The surface this nanobody covers is helical, with exposed hydrophobic side chains bordered by charged and polar ones. It belongs to a bacterial DUF4325 domain-containing protein.

Target sequence: MLIKVKSLVGTSVSSRKDGRKLRRKILDTLANSQESVIVDFGGMEIASVSFLDEGIALLLEDITIEEMGKKVKVINIDELDRKLLNFITLSRKKERDTLQQGE

Starting nanobody: QVQLQESGGGLVQAGGSLRLSCAGSGRTSSILGMAWFRQAPGKEREFVSSILFSDGTTVYRDSVKGRFTIARDNAANAVYLQMNSLKPEDTAVYYCAALARGDMELYWGQGTQVTVSS

Predicted structure:
């Protein structure tokens, strides 16, 4: 299942509102088909840290990082944004794990 | 709301070592982790290393593994990057970045020049 981010939110995004639209679409797609989702950043100029966090990294509120790695594939994202997304996602995963371990 | 100050850059011969430091000020209690990036002339900025404050997990770019070490100085709300066995290809401006809870934005320092001569 392919989600073209440009078609969903436009060419340049910096808002968490646009990130929530993306995250909602990903979750709805996963709920409806059990198939993996391809999130295509083709044609995008800038994906802010806030957008990447709200749209992709916050999926960890609903799925595990293992499920994310298997079911959510991000393509056509530049190398810096991919590294930023990875840093944000790992930061959220580890913070959650620490809270779960500390109770 | 987080300000970052890098230091420790300079000129060093290949095979040498440098230690970069990055000190945070402002709302440092909101920092989830810190990272080092670098940018050589005519190239894109690239990831070097990161450390998460929650449990100390570190990540390194493959080309620097075994040569660079990132560590947190808890007493100073700072991180440092120990760079050993430096190579000319490590020449770049090195930037510190901090990821802050709340707005989930990266805050960047102004950069420090590292030059490795052959």
């Amino acid at each position: 299942m392919l989600i073209k981010v440009k078609s969903l939110v436009g060419t340049s995004v910096s808002s968490r509102k646009d990130g929530r639209k993306l995250r909602r679409k990903i979750l709805d797609t996963l709920a409806n088909s059990q198939e993996s989702v391809i999130v295509d950043f083709g044609g995008m100029e800038i994906a802010s840290v806030s957008f990447l966090d709200e749209g992709i990294a916050l999926l960890l509120e609903d799925i595990t990082i293992e499920e994310m790695g298997k079911k959510v594939k991000v393509i056509n994202i530049d190398e810096l944004d991919r590294k930023l997304l990875n840093f944000i996602t790992l930061s959220r995963k580890k913070e959650r794990d620490t809270l779960q371990q500390g109770e | 709301q987080v300000q970052l100050q890098e230091s420790g850059g300079g000129l060093v011969q290949a095979g040498g070592s440098l230690r970069l430091s990055c000190a945070g000020s402002g709302r440092t209690s909101s920092i989830l982790g810190m990272a080092w990036f670098r940018q050589a002339p005519g190239k894109e900025r690239e990831f070097v290393s990161s450390i998460l404050f929650s449990d100390g997990t570190t990540v390194y770019r493959d080309s620097v593994k075994g040569r660079f070490t990132i560590a947190r100085d808890n007493a100073a709300n700072a991180v440092y990057l120990q760079m050993n066995s430096l190579k000319p290809e490590d020449t770049a401006v090195y930037y510190c970045a901090a990821l802050a809870r709340g707005d989930m934005e990266l805050y960047w320092g102004q950069g420090t020049q590292v030059t490795v001569s052959s």

All structures and binding effects here are predictions from computer-built interfaces, not measurements. Residues are numbered sequentially along each chain, not by an antibody scheme. Every mutation is in the binder, and each mutant is built on and compared with the best design so far, the incumbent.

What does serine in place of Met104 do?

Prediction: Computed affinity decreases. In the binder's CDR3 loop, methionine rests against the target's Asp53 and Arg92. The mutant has no reliable binding position, possibly because serine is too short to cover that patch.

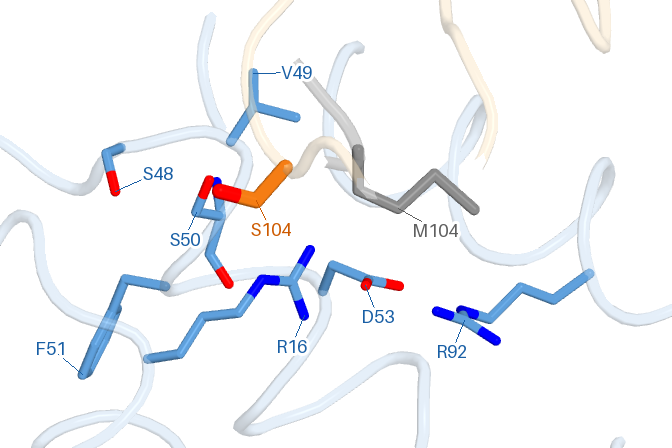
Serine in place of Met104, overlaid on the earlier pose near target Asp53 and Arg92, with the old side chain gray, the new one orange and target residues blue. Only one of the repeated predictions is pictured each time, with dashes for its possible hydrogen bonds; the text goes by what most predictions agree on, which may be fewer bonds.

How about isoleucine in place of Leu52, in CDR2?

Prediction: Modelled affinity increases greatly. Isoleucine keeps leucine's contacts with target Phe87, Leu90 and Ser91 and adds Lys94. The two hydrophobic side chains are the same size, so isoleucine's shape probably gives a better fit. This mutant becomes the incumbent.

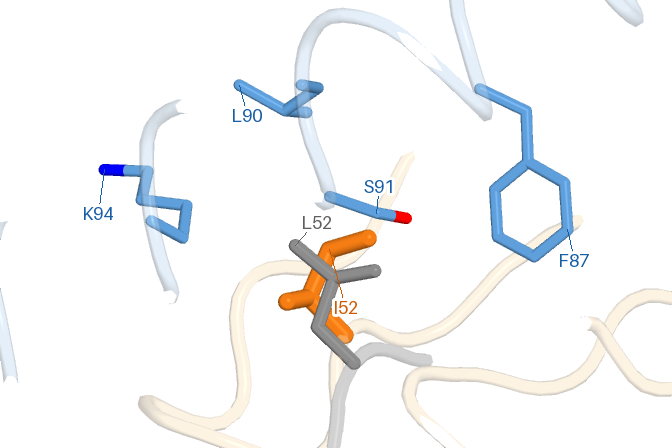
Isoleucine in place of Leu52, with target Phe87, Leu90, Ser91 and Lys94.

What follows from phenylalanine in place of Val59?

Prediction: The calculation strongly disfavors it. This CDR2 valine only grazes target Leu90, and the mutant cannot be placed with confidence. The edge of the interface may lack room for a ring, though so faint a contact explains little.

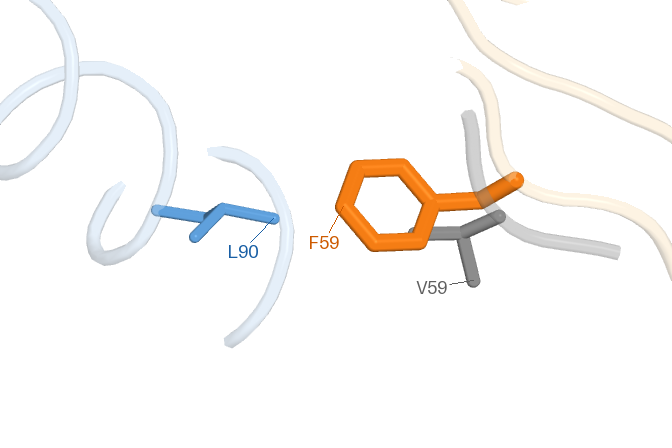
Phenylalanine in place of Val59, beside target Leu90.

What about glutamate in place of Ile52, with serine in place of both Thr57 and Met104?

Prediction: The mutant comes out far behind. In the incumbent, Ile52 meets the target patch around Phe87 and Leu90, Thr57 touches target Lys94, and Met104 covers target Asp53 and Arg92. No dependable complex emerges. A charge on the hydrophobic patch is a plausible cost, but Ser104 is already unfavorable alone.

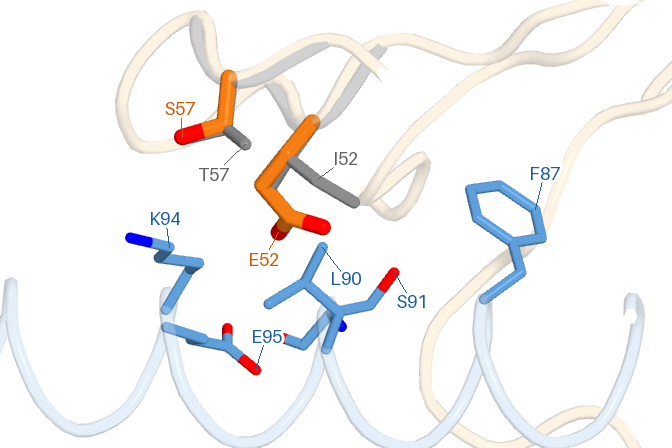
Glutamate in place of Ile52 and serine in place of Thr57, overlaid on the earlier pose near target Phe87, Leu90 and Lys94.

How do valine in place of Ile51, valine in place of Ser54 and threonine in place of Asp55 fare?

Prediction: Together they are expected to reduce affinity sharply. Within CDR2, Ile51 and Ser54 only brush the target, whereas Asp55 forms a salt bridge to its Lys94. The mutant's placement is uncertain. Losing the negative charge may matter, but that change is not isolated.

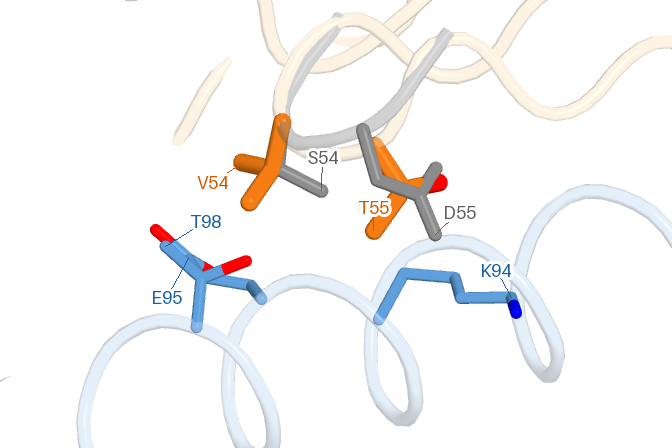
Threonine in place of Asp55 and valine in place of Ser54, overlaid on the earlier pose near target Lys94, Glu95 and Thr98.

What happens with tyrosine in place of Ile52, asparagine in place of Arg101 and glutamine in place of Met104?

Prediction: Computed affinity decreases. Tyrosine keeps isoleucine's partners, but Asn101 loses the salt bridge to target Glu95, and Gln104 touches target Arg92 without Asp53. These losses may outweigh gains elsewhere: binder Thr57 hydrogen-bonds to target Lys94, while binder Leu106 and Trp108 reach target Phe87 and Leu84, respectively.

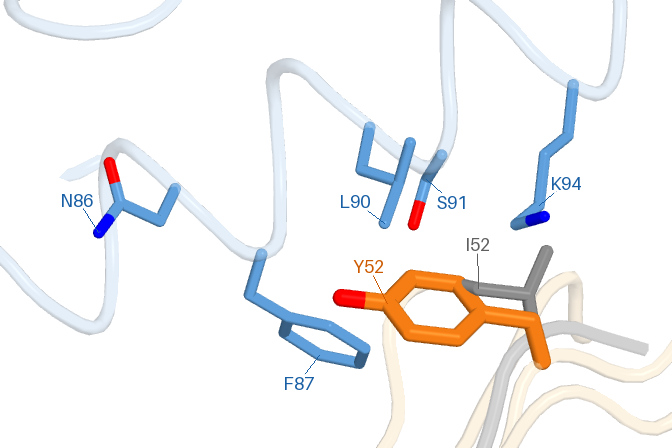
Tyrosine in place of Ile52, with target Phe87, Leu90, Ser91 and Lys94.

What is the effect of asparagine in place of the binder's Ser50?

Prediction: Modelled affinity is essentially unchanged. Either small polar side chain lies against target Phe87, suggesting some tolerance at this CDR2 position. The incumbent keeps its serine.

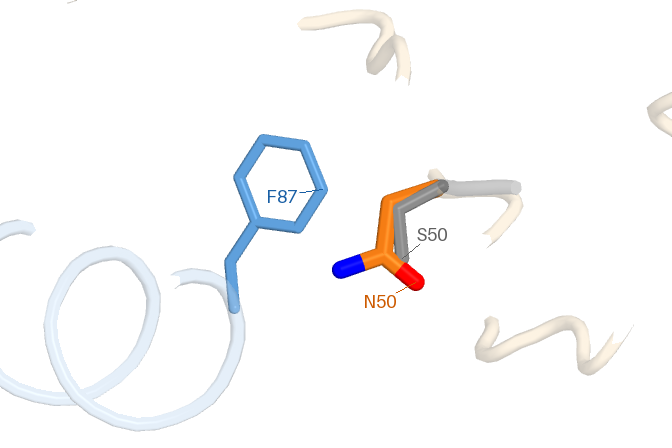
Asparagine in place of binder Ser50, beside target Phe87.

How does isoleucine in place of Met104 compare?

Prediction: It falls far behind. The model finds no convincing way to seat the mutant. Hydrophobicity alone seems insufficient here, as a shorter, branched side chain may not match methionine's reach toward target Asp53 and Arg92.

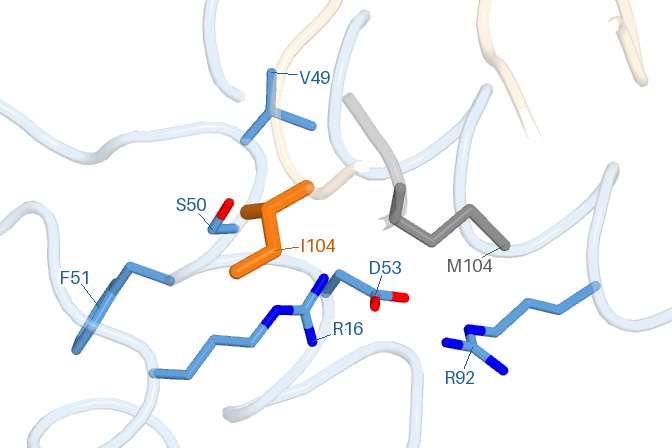
Isoleucine in place of Met104, overlaid on the earlier pose near target Asp53 and Arg92.

What does aspartate in place of Leu99 do in CDR3?

Prediction: Expected affinity decreases steeply. Leucine contacts target Phe87 and Ile88. Aspartate keeps Phe87 and trades Ile88 for a hydrogen bond to target Ser91 and a salt bridge to target Arg92. Binder Leu106 and Trp108 gain contacts, but Thr57, Asp103 and Met104 lose theirs with target Lys94, Arg16 and Arg92, respectively. The new polar bonds probably cannot repay both that disruption and the cost of stripping water from a charged group.

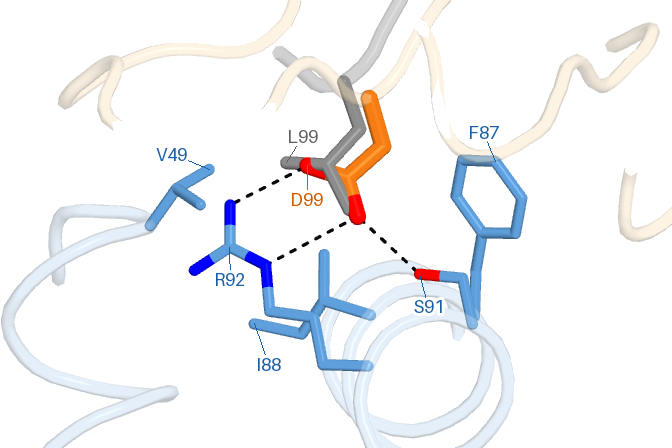
Aspartate in place of Leu99, with target Phe87, Ile88, Ser91 and Arg92.

What comes of leucine in place of Gly33, tyrosine in place of Ser50 and arginine in place of Asp55?

Prediction: The combination is heavily disfavored, and its binding geometry is unresolved. The first two mutations add bulk where small residues border target Phe87, and the third turns the salt-bridge partner of target Lys94 positive. Crowding and repulsion could both contribute.

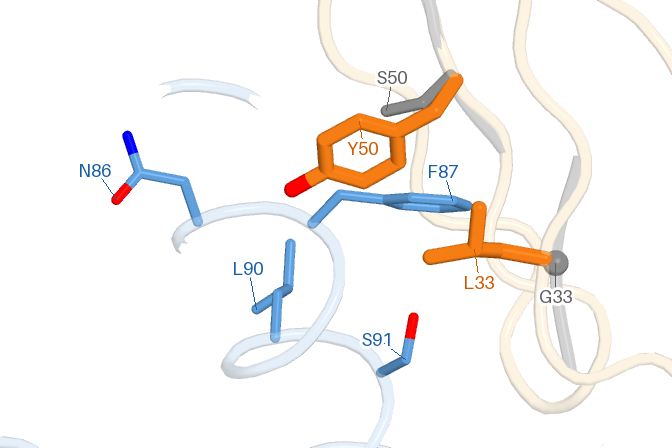
Tyrosine in place of Ser50 and leucine in place of Gly33, overlaid on the earlier pose near target Phe87, Leu90 and Ser91.

How about valine in place of Thr57?

Prediction: It is expected to reduce affinity greatly. This CDR2 threonine lies against target Lys94, and the mutant has no trustworthy fit. Valine has nearly the same shape with a methyl replacing the hydroxyl, so a polar group may be useful near this lysine.

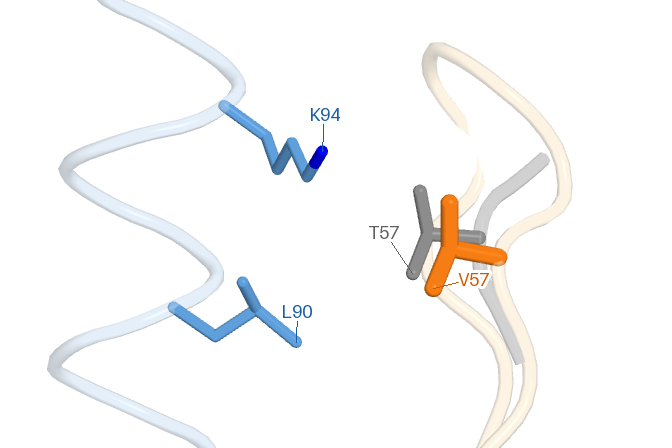
Valine in place of Thr57, with target Leu90 and Lys94.

What does serine in place of Met104 do now that Ile52 is present?

Prediction: The mutant comes out behind the incumbent by a large margin. Once more, shortening the side chain that covers target Asp53 and Arg92 leaves the complex ill defined. The CDR2 improvement apparently cannot compensate.

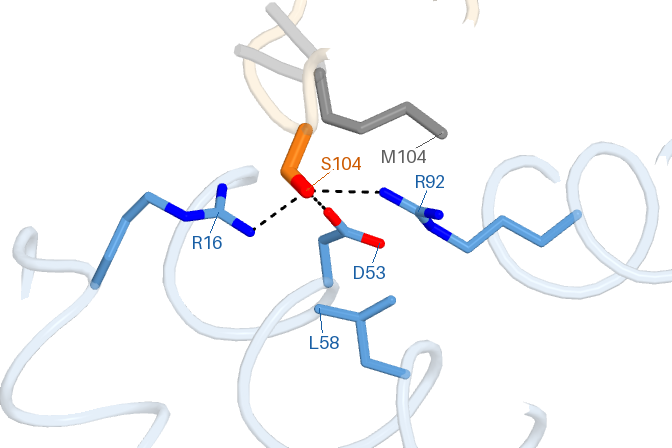
Serine in place of Met104, with target Arg16, Asp53 and Arg92.

How does threonine in place of Ile52 fare?

Prediction: Modelled affinity decreases sharply. Isoleucine spans target Phe87, Leu90, Ser91 and Lys94, whereas the mutant settles into no credible arrangement. Threonine also branches next to the backbone but is smaller and more polar, suggesting that this position needs hydrophobic bulk as well as branching.

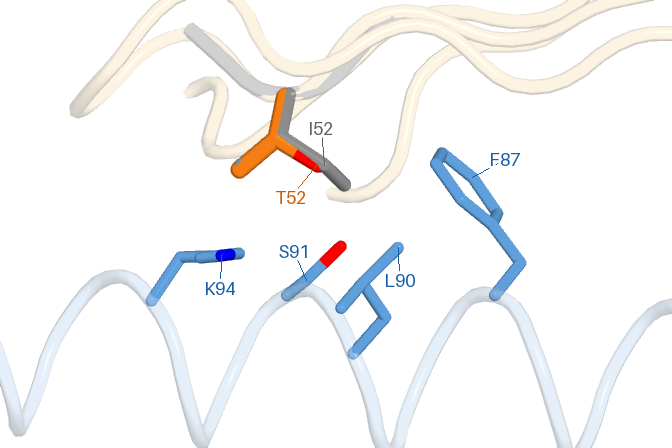
Threonine in place of Ile52, with target Phe87, Leu90, Ser91 and Lys94.

What about isoleucine in place of Leu32, valine in place of Ala35 and tyrosine in place of Thr57?

Prediction: The calculation favors this mutant, and all three mutations carry forward. Tyr57 reaches target Leu90 as well as Lys94. In CDR1, Val35 keeps alanine's contact with target Phe87, while Ile32 draws back from target Ser91 and Glu95.

Elsewhere, binder Met104 gains a backbone hydrogen bond to target Arg16, and binder Glu105 gains a salt bridge to that arginine and a hydrogen bond to the target's Ser50. Binder Leu106 loses touch with target Leu84. Tyrosine's wider reach and the added polar bonds may help, but no single mutation can take the credit.

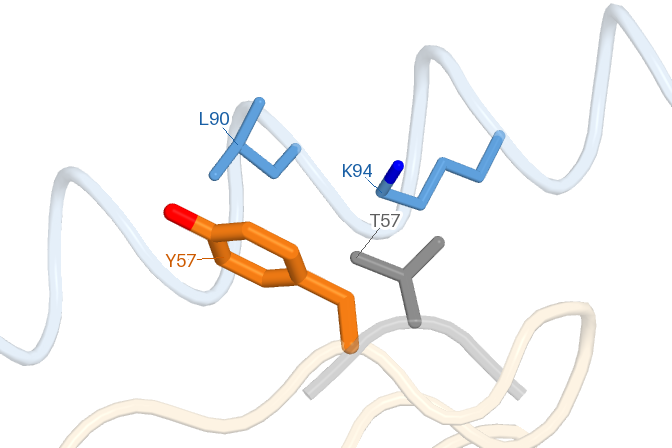
Tyrosine in place of Thr57, with target Leu90 and Lys94.

What happens with glutamine in place of Gly33, leucine in place of Arg101 and aspartate in place of Glu105?

Prediction: Computed affinity decreases dramatically, and no clear binding mode remains. Leucine cannot replace arginine's salt bridge to target Glu95. Aspartate keeps the charge but may fall short of target Arg16 and Ser50, while glutamine adds bulk near target Phe87. Their separate costs are unknown.

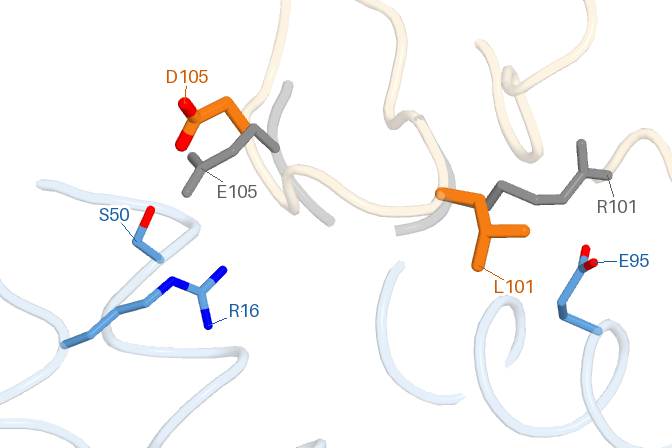
Aspartate in place of Glu105 and leucine in place of Arg101, overlaid on the earlier pose near target Arg16, Ser50 and Glu95.

How does tryptophan in place of Met104 compare?

Prediction: It is expected to enhance affinity. Tryptophan retains the backbone hydrogen bond to target Arg16 and the contact with target Arg92, exchanging Asp53 for Ser91 and Glu95. Its broad ring can lie along the carbon portions of charged side chains, which may explain why it suits a site where shorter replacements fall behind. This mutant is the new incumbent.

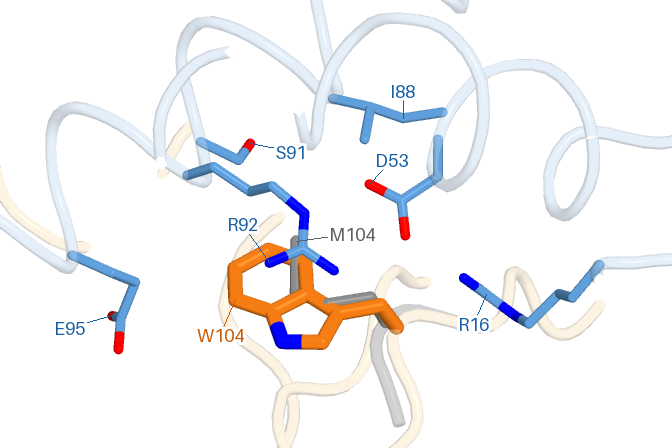
Tryptophan in place of Met104, with target Arg16, Asp53, Ser91, Arg92 and Glu95.

What follows from proline in place of Gly33, leucine in place of Ile51 and threonine in place of Ser54?

Prediction: The trio comes out far behind. Pro33 leans on target Phe87, which glycine only skims, and Thr54 meets target Thr98 where serine merely grazes Lys94. Leu51 has no lasting target contact. Meanwhile, binder Leu99 loses Phe87 and framework Arg45 loses target Leu80, so the new contacts may come at the expense of more useful ones.

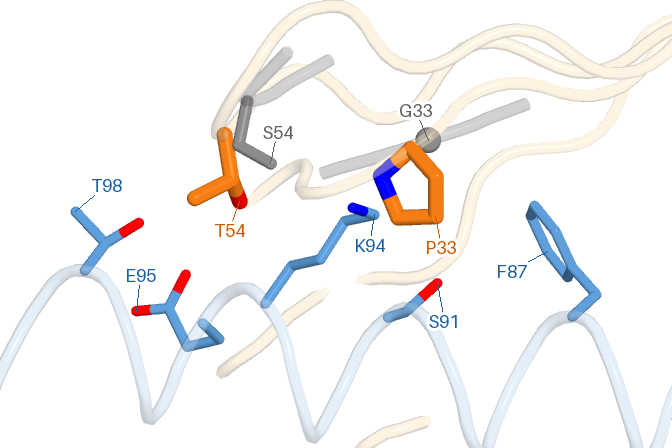
Threonine in place of Ser54 and proline in place of Gly33, with target Phe87, Lys94 and Thr98.

What is the effect of asparagine in place of Gly33?

Prediction: The calculation strongly disfavors it. Asparagine turns this CDR1 position's faint touch on target Phe87 into a full contact and adds a hydrogen bond to target Ser91. Those gains do not explain the result. Glycine's small size or backbone flexibility may matter more than anything a side chain adds here.

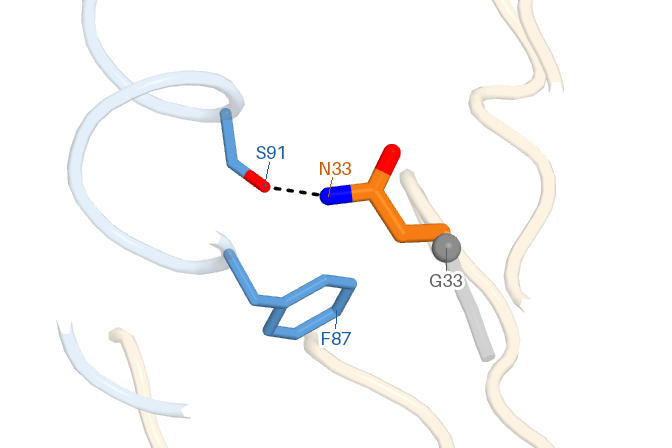
Asparagine in place of Gly33, with target Phe87 and Ser91.

What comes of leucine in place of Ile32, threonine in place of Tyr57 and aspartate in place of Trp104?

Prediction: Expected affinity decreases greatly, and the binder's position becomes uncertain. The first two mutations restore starting residues where Ile32 touches target Glu95 and Tyr57 covers target Leu90 and Lys94. The third replaces the ring lying across target Ser91, Arg92 and Glu95 with a short, charged group. Losing both aromatic surfaces is a plausible cause, though the effects cannot be separated.

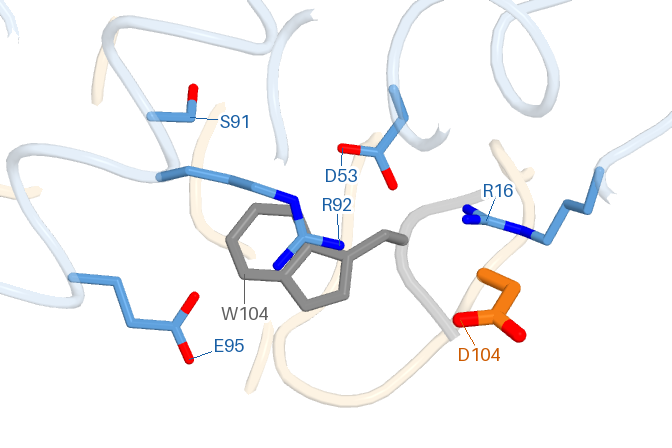
Aspartate in place of Trp104, with target Arg16, Ser91, Arg92 and Glu95.

The best design overall is the mutant that introduces Trp104, which also carries Ile32, Val35, Ile52 and Tyr57. It comes out far ahead of the starting nanobody in the prediction, and its interface is modelled with confidence.

Final nanobody: QVQLQESGGGLVQAGGSLRLSCAGSGRTSSIIGMVWFRQAPGKEREFVSSIIFSDGYTVYRDSVKGRFTIARDNAANAVYLQMNSLKPEDTAVYYCAALARGDWELYWGQGTQVTVSS

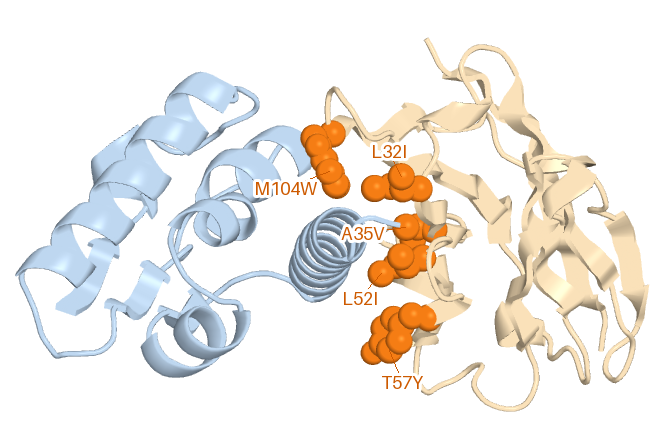
The whole final complex, with the target pale blue, the binder pale orange and the side chains that differ from the start as orange spheres.

The predictions favor a binder that surrounds the target's Phe87 and Leu90 with well-fitted, largely hydrophobic side chains: isoleucine at binder position 52, leucine at 99, and Val35 and Tyr57, whose benefit appears only as a group with Ile32. At position 104 they favor a long or broad side chain against target Arg92, with tryptophan ahead of methionine. Framework Phe37, Arg45 and Phe47 extend the interface over target Leu80, Lys83 and Leu84, and binder Leu106 covers target Val49.

Around that core, the favored design pairs opposite charges: binder Asp55 with target Lys94, binder Arg101 with target Glu95, and binder Glu105 with target Arg16. Every mutant altering those residues falls behind, although none tests them singly. The calculations argue for keeping glycine at binder position 33 and a small residue at 50. They argue against shorter side chains at 104, valine at 57, phenylalanine at 59, and polar or charged groups at 52 and 99, even where a mutation offers a new hydrogen bond or salt bridge.